# Shaping a nanobody against a helix-hairpin-helix protein

The target is a helix-hairpin-helix protein from Bacillota, or possibly one domain of it. Its site is mostly helical, with methionine, leucine and isoleucine side chains among charged and polar neighbours.

Target sequence: MANEVTMQQKIKVISKLTDSGCDTEKKLAKLDMPSILKIKGISIPDMNVIMKLQETSKSGKLYSYLCSGSDDIEKS

Starting nanobody: QLQLVESGGGLVQAGGSMRLSCAASGSISGYYMGWHRQAPGKQRELVAAIDDDRINYDDSVKGRFTISRDNTKNTVYLQMNSLKVEDTAVYYCARGGEKGSPKLYWGQGTQVTVSS

This is the structural model for those sequences.
Amino acid sequence: MANEVTMQQKIKVISKLTDSGCDTEKKLAKLDMPSILKIKGISIPDMNVIMKLQETSKSGKLYSYLCSGSDDIEKS
Amino acid sequence: QLQLVESGGGLVQAGGSMRLSCAASGSISGYYMGWHRQAPGKQRELVAAIDDDRINYDDSVKGRFTISRDNTKNTVYLQMNSLKVEDTAVYYCARGGEKGSPKLYWGQGTQVTVSS
């Protein structure tokens, strides 16, 4: 329960990315950790979501991740 | 090739303190450093991050954990105070890649076990 990221939380993170100019998967794939840390209002949960967005975008699972209420792709 | 080696983990009672160290085989100056943790049955998650003078903590550890770095020793630290059972995890050190790269270099991890 407490360790699941909701779709609404993911959408809020996407809004922060868009506001910082990161509005394409190409830009997302090149976003380094220092740049992520500098995003206005960024929290550690937000940073974890961004890293997951990068991973799932690279693996072709981005839409599945966005639609889920939990991160089943990273469970192992 | 860059190597990161975590140390300082072990068994500690709830309410106790522990300091983790991450020694790098190369320079850490000018690089992002982060501490992640992976609890049993959970995904690895970032808990503390440092880049130059920017520091960020997860709310669950804010006020209890302190990340710091010693660039002359190529070492990053995590001071953990007021430890709770839920802090039990394998803790991983990570260093960022070059500018424009999202790559992370990882250590092997150190076990932290907090008993009630």
């Amino acid at each position: 329960m407490a360790n699941e990221v909701t779709m609404q939380q993911k959408i809020k993170v996407i809004s922060k990315l868009t506001d910082s100019g990161c509005d394409t998967e190409k830009k997302l794939a090149k976003l380094d950790m220092p740049s992520i840390l500098k995003i206005k209002g960024i929290s550690i949960p937000d940073m974890n979501v961004i890293m997951k967005l990068q991973e799932t975008s690279k693996s072709g699972k981005l839409y599945s991740y966005l639609c889920s209420g939990s991160d089943d792709i990273e469970k192992s | 090739q860059l190597q990161l080696v975590e140390s300082g983990g072990g068994l500690v009672q709830a309410g106790g303190s522990m300091r983790l160290s991450c020694a790098a085989s190369g320079s850490i100056s000018g690089y992002y450093m982060g501490w992640h943790r992976q609890a049993p049955g959970k995904q690895r998650e970032l808990v503390a991050a440092i880049d130059d003078d920017r520091i960020n903590y997860d709310d669950s550890v804010k006020g209890r954990f302190t990340i710091s770095r010693d660039n002359t020793k190529n070492t990053v630290y995590l001071q953990m105070n007021s430890l709770k059972v839920e802090d039990t995890a394998v803790y991983y050190c990570a260093r960022g890649g070059e500018k424009g790269s999202p790559k992370l270099y990882w250590g092997q991890g150190t076990q932290v076990t907090v008993s009630s």

Residues are numbered sequentially along each chain, not by an antibody scheme. All structures and changes in binding are predictions rather than measurements.

Initially, the nanobody's CDR1 loop meets target Met33 and Pro34, CDR2 reaches from target Pro34 to Ile44, and CDR3 lies near target Lys30, Asp32 and Met33. The framework contacts target Ile44, Met47, Asn48, Met51 and Glu74. Each candidate mutates the parent, the best nanobody so far.

## 1. What does serine in place of Asn56 do?

Predicted binding is about the same, so the parent stays. This CDR2 position loses its hydrogen bond to the backbone of target Ile42 but still touches Ile44, suggesting that the bond adds little.

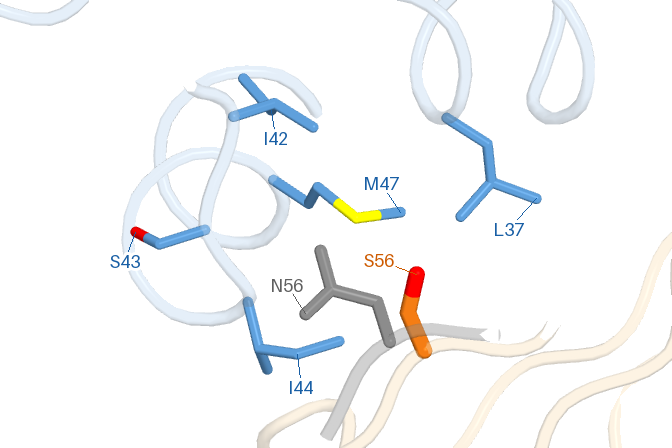
Serine (orange) in place of Asn56 (gray), with target residues including Ile42 and Ile44 in blue. Only one of the repeated predictions is pictured each time, with dashes for its possible hydrogen bonds; the text counts only contacts that most of the models share.

## 2. What about tyrosines in place of Gly100 and Leu104?

The modelled interface deteriorates sharply, and both mutations are dropped. In the parent's CDR3, Gly100 makes a backbone hydrogen bond to target Asp32, and Leu104 rests on target Met33. Neither tyrosine can be placed reliably. Bulk may be the problem, but either ring could be responsible.

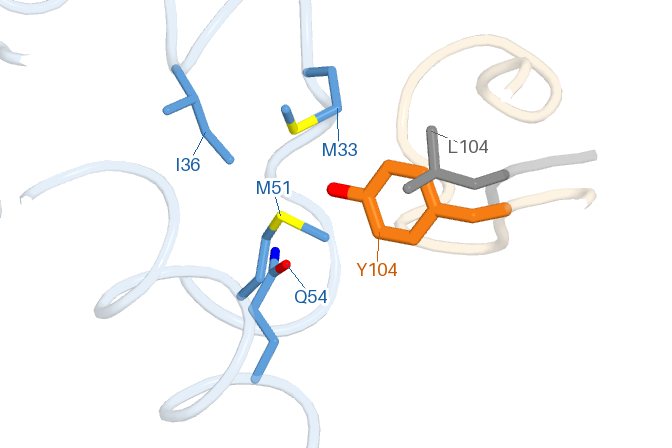
Tyrosine in place of Leu104, with target Met33, Met51 and Gln54.

## 3. How does lysine in place of Arg54 fare?

It is expected to enhance affinity, and the candidate becomes the parent. Arginine in CDR2 touches target Leu37 and Lys38, whereas lysine touches only Leu37. Keeping the hydrophobic contact while leaving a positively charged neighbour may explain the gain.

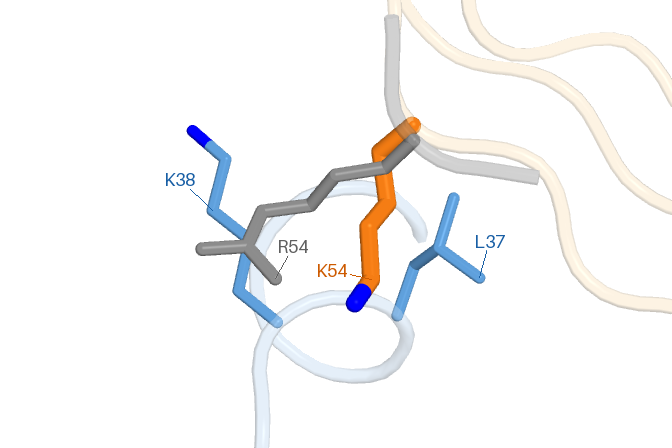
Lysine in place of Arg54, with target Leu37 and Lys38.

## 4. What follows from glutamine in place of Pro102?

This candidate is a poorer predicted binder and is set aside. Glutamine keeps proline's contact with target Ala29, hydrogen-bonds to that residue's backbone and reaches target Gln54. Elsewhere in CDR3, however, Leu104 loses target Met33, which may outweigh these additions.

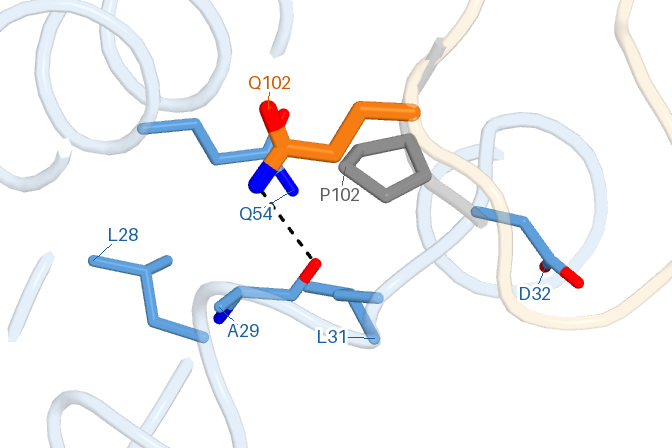
Glutamine in place of Pro102, with target Ala29 and Gln54.

## 5. What happens with glycine in place of Ser101?

The modelled interface deteriorates, so serine stays. Both residues only graze the target around Lys30 and Asp32, but the neighbouring Gly100 loses its backbone hydrogen bond to target Asp32. A second consecutive glycine may leave CDR3 too flexible.

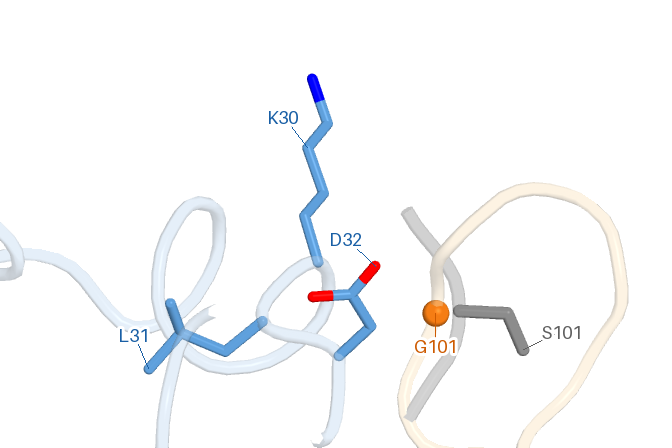
Glycine in place of Ser101, with target Lys30, Leu31 and Asp32.

## 6. How does aspartate in place of Gly100 compare?

It is superior by the score and is carried forward. The backbone hydrogen bond to target Asp32 persists, although two negative charges now sit close together. The contacts do not explain the gain; perhaps replacing glycine steadies the loop.

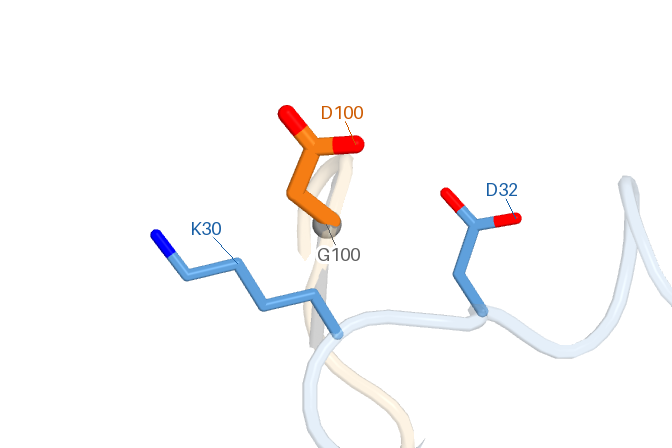
Aspartate in place of Gly100, with target Lys30 and Asp32.

## 7. What do histidine in place of Ser101 and methionine in place of Pro102 do?

Together they are expected to reduce affinity greatly, and neither is kept. Histidine, like serine, hardly meets the target. Methionine trades proline's contact with target Ala29 for Met33 and Met51, retaining Gln54. Losing proline's rigidity could be costly, though the two effects cannot be separated.

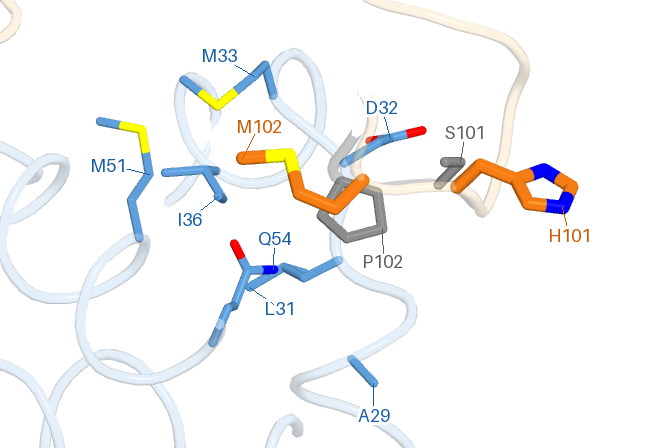
Histidine in place of Ser101 and methionine in place of Pro102, with target Ala29, Met33, Met51 and Gln54.

## 8. What about serine in place of Asp52 and leucine in place of Asn56?

The modelled interface improves, and both CDR2 mutations enter the parent. Position 52 has no stable target contact before or after. Leucine gives up the hydrogen bond to the backbone of target Ile42 and lies against Leu37, Ile42, Ser43 and Ile44. A nonpolar side chain plausibly suits this largely hydrophobic patch, but the serine may also contribute.

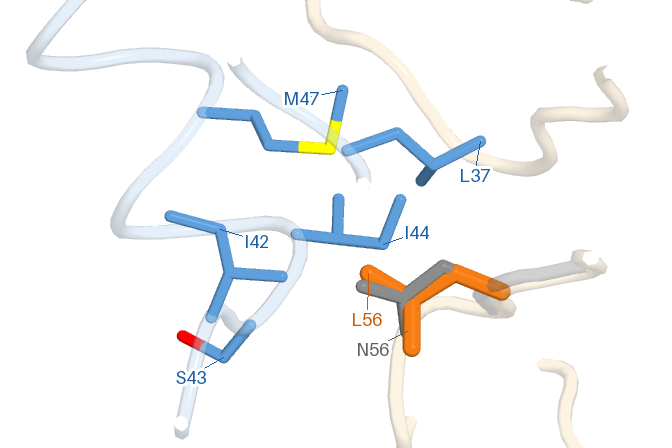
Leucine in place of Asn56, with target Leu37, Ile42, Ser43 and Ile44.

## 9. What comes of asparagine in place of Asp100?

The candidate is roughly level by the score, and aspartate stays. Asparagine keeps the backbone hydrogen bond to target Asp32 while removing the like charge beside it. Charge therefore seems to matter little here.

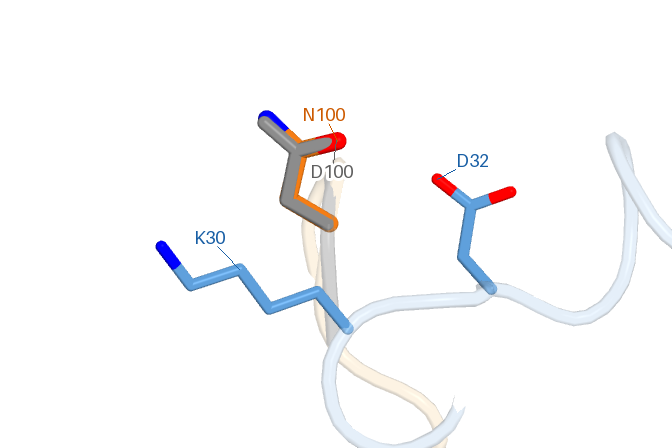
Asparagine in place of Asp100, with target Lys30 and Asp32.

## 10. How do valine in place of Tyr57 and tyrosine in place of Lys99 fare?

Expected affinity hardly moves, and the parent stands. Before and after, position 57 in CDR2 only brushes target Ile44, as position 99 in CDR3 does target Asp32. Both appear peripheral.

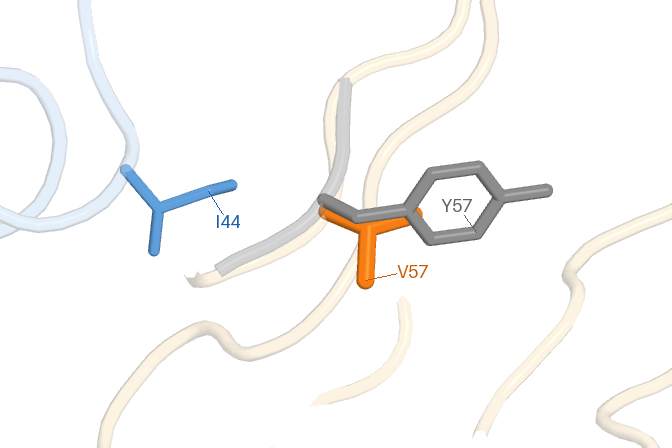
Valine in place of Tyr57, with target Ile44.

## 11. What does leucine in place of Asp100 do?

It gives a poorer predicted binder and is dropped. The backbone hydrogen bond to target Asp32 survives and the like charge disappears, so the contacts offer no explanation. Since aspartate and asparagine perform alike, a small polar side chain probably suits these charged surroundings.

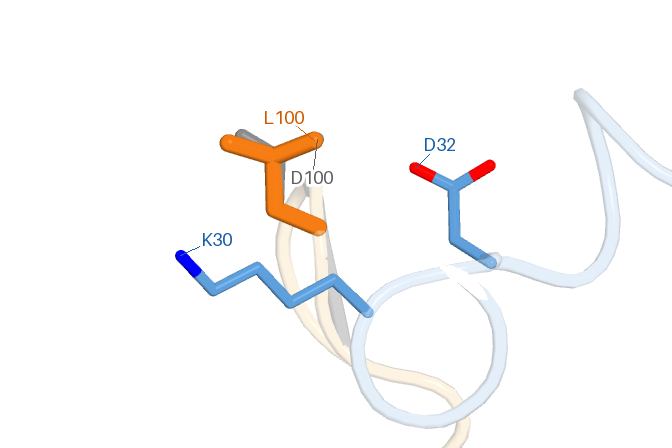
Leucine in place of Asp100, with target Lys30 and Asp32.

## 12. What happens with isoleucine in place of Tyr57 and glutamine in place of Pro102?

Predicted binding is essentially unchanged, and neither is adopted. Position 57 still skims target Ile44. Glutamine hydrogen-bonds to the backbone of target Ala29 and keeps Gln54, but loses proline's packing against Ala29 and Lys30. Nanobody Tyr32 and Asp51 gain target Leu37, while Asp51 leaves target Pro34. Unlike in candidate 4, Leu104 retains target Met33, which may be why glutamine is tolerated here.

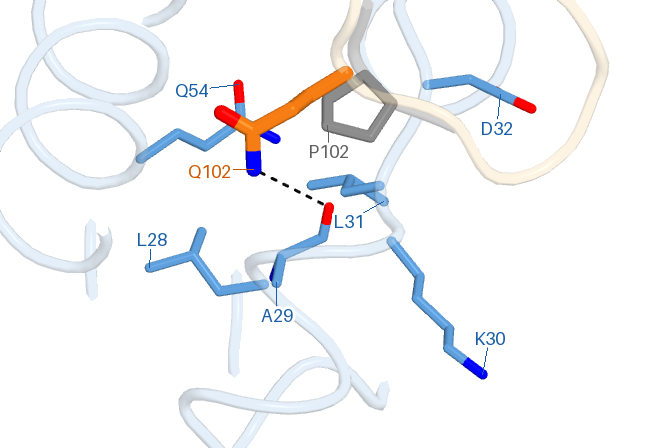
Glutamine in place of Pro102, with target Ala29, Lys30 and Gln54.

## 13. How does arginine in place of Leu56 compare?

It is inferior by the score, so leucine remains. Arginine still touches target Leu37, Ile42 and Ile44 and hydrogen-bonds to the Leu37 backbone, but loses Ser43. Nanobody Tyr32 also gains target Leu37. Placing a charge on this hydrophobic patch probably costs more than the new contacts return.

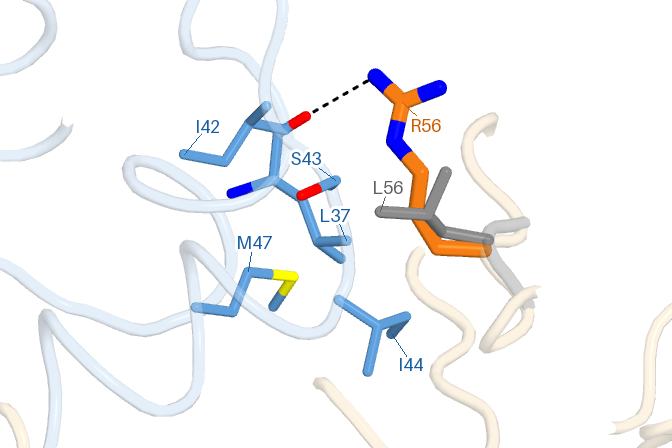
Arginine in place of Leu56, with target Leu37, Ile42, Ser43 and Ile44.

## 14. What follows from tyrosine in place of Glu98?

The mutation is expected to reduce affinity and is not kept. Either CDR3 residue makes only glancing contact with target Asp32. Nanobody Tyr32 and Asp51 shift their contacts just as in candidate 12, where the outcome is neutral, so the contacts leave this loss unexplained.

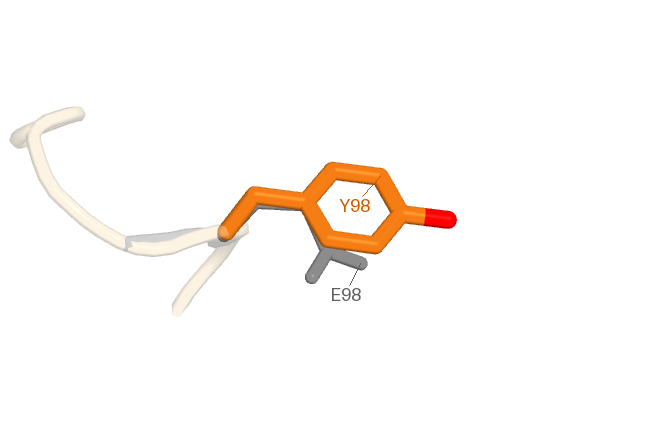
Tyrosine in place of Glu98, with no target residue near enough to draw.

## 15. What about arginine in place of Leu104?

The modelled interface deteriorates, and the parent stays. Arginine keeps leucine's contact with target Met33, adds Met51 and hydrogen-bonds to Gln54. A charged group beside two methionines may pay too much for shedding its water.

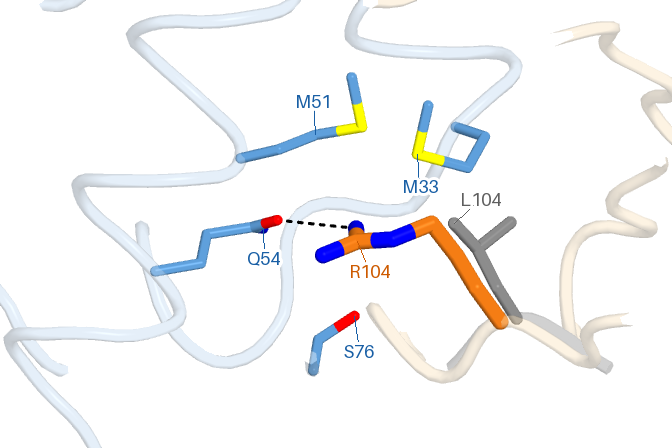
Arginine in place of Leu104, with target Met33, Met51 and Gln54.

## 16. What do leucine in place of Asp58 and valine in place of Pro102 do?

The pair makes a far poorer predicted binder and is discarded. Leucine in CDR2 keeps target Ile44 and adds Pro45. Valine swaps target Ala29 for Leu31, retaining Lys30 and Gln54. Nanobody Tyr32 gains target Leu37, but Leu104 loses target Met33. A disturbed CDR3 is a plausible cause, although neither mutation is tested alone.

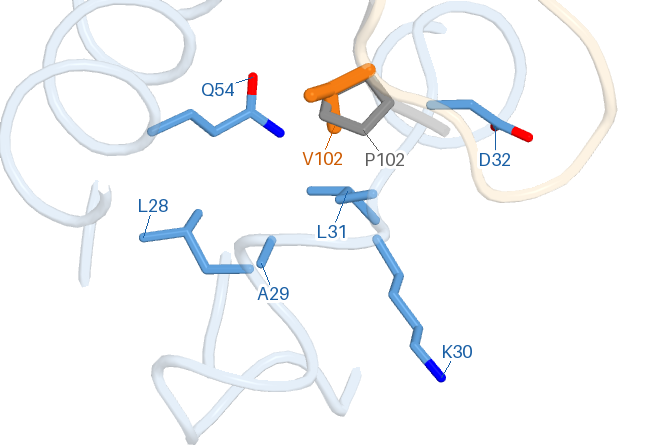
Valine in place of Pro102, with target Ala29, Lys30, Leu31 and Gln54.

## The resulting design

Candidate 8 is the best overall: QLQLVESGGGLVQAGGSMRLSCAASGSISGYYMGWHRQAPGKQRELVAAIDSDKILYDDSVKGRFTISRDNTKNTVYLQMNSLKVEDTAVYYCARGGEKDSPKLYWGQGTQVTVSS

It carries serine in place of Asp52, lysine in place of Arg54, leucine in place of Asn56 and aspartate in place of Gly100. It is a far better predicted binder than the start, with an interface modelled at moderate confidence.

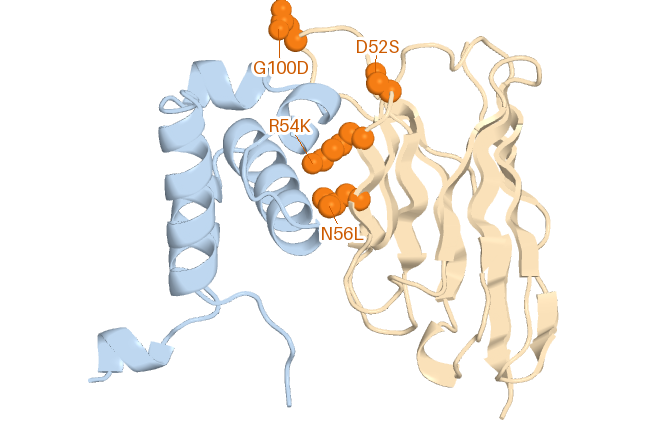
The final complex, with the target pale blue, the nanobody pale orange and the changed side chains as orange spheres.

## What this target wants from a binder

The predictions favor hydrophobic contact with the target's nonpolar patches: nanobody Leu56 on target Leu37, Ile42 and Ile44, and Leu104 on target Met33. Nanobody Tyr32, His36, Leu46 and Asp51 also carry the interface, though no candidate varies them, and Asp58 adds contact with target Ile44.

Nearby, they favor lysine over arginine at nanobody position 54, a small polar residue at 100, serine over glycine at 101 and glutamate over tyrosine at 98. No candidate that replaces Pro102 surpasses its parent.

They disfavor arginine at 56 or 104, leucine at 100, and changes that loosen CDR3's hold on target Asp32 or Met33. An extra hydrogen bond or contact is not enough on its own to improve predicted binding.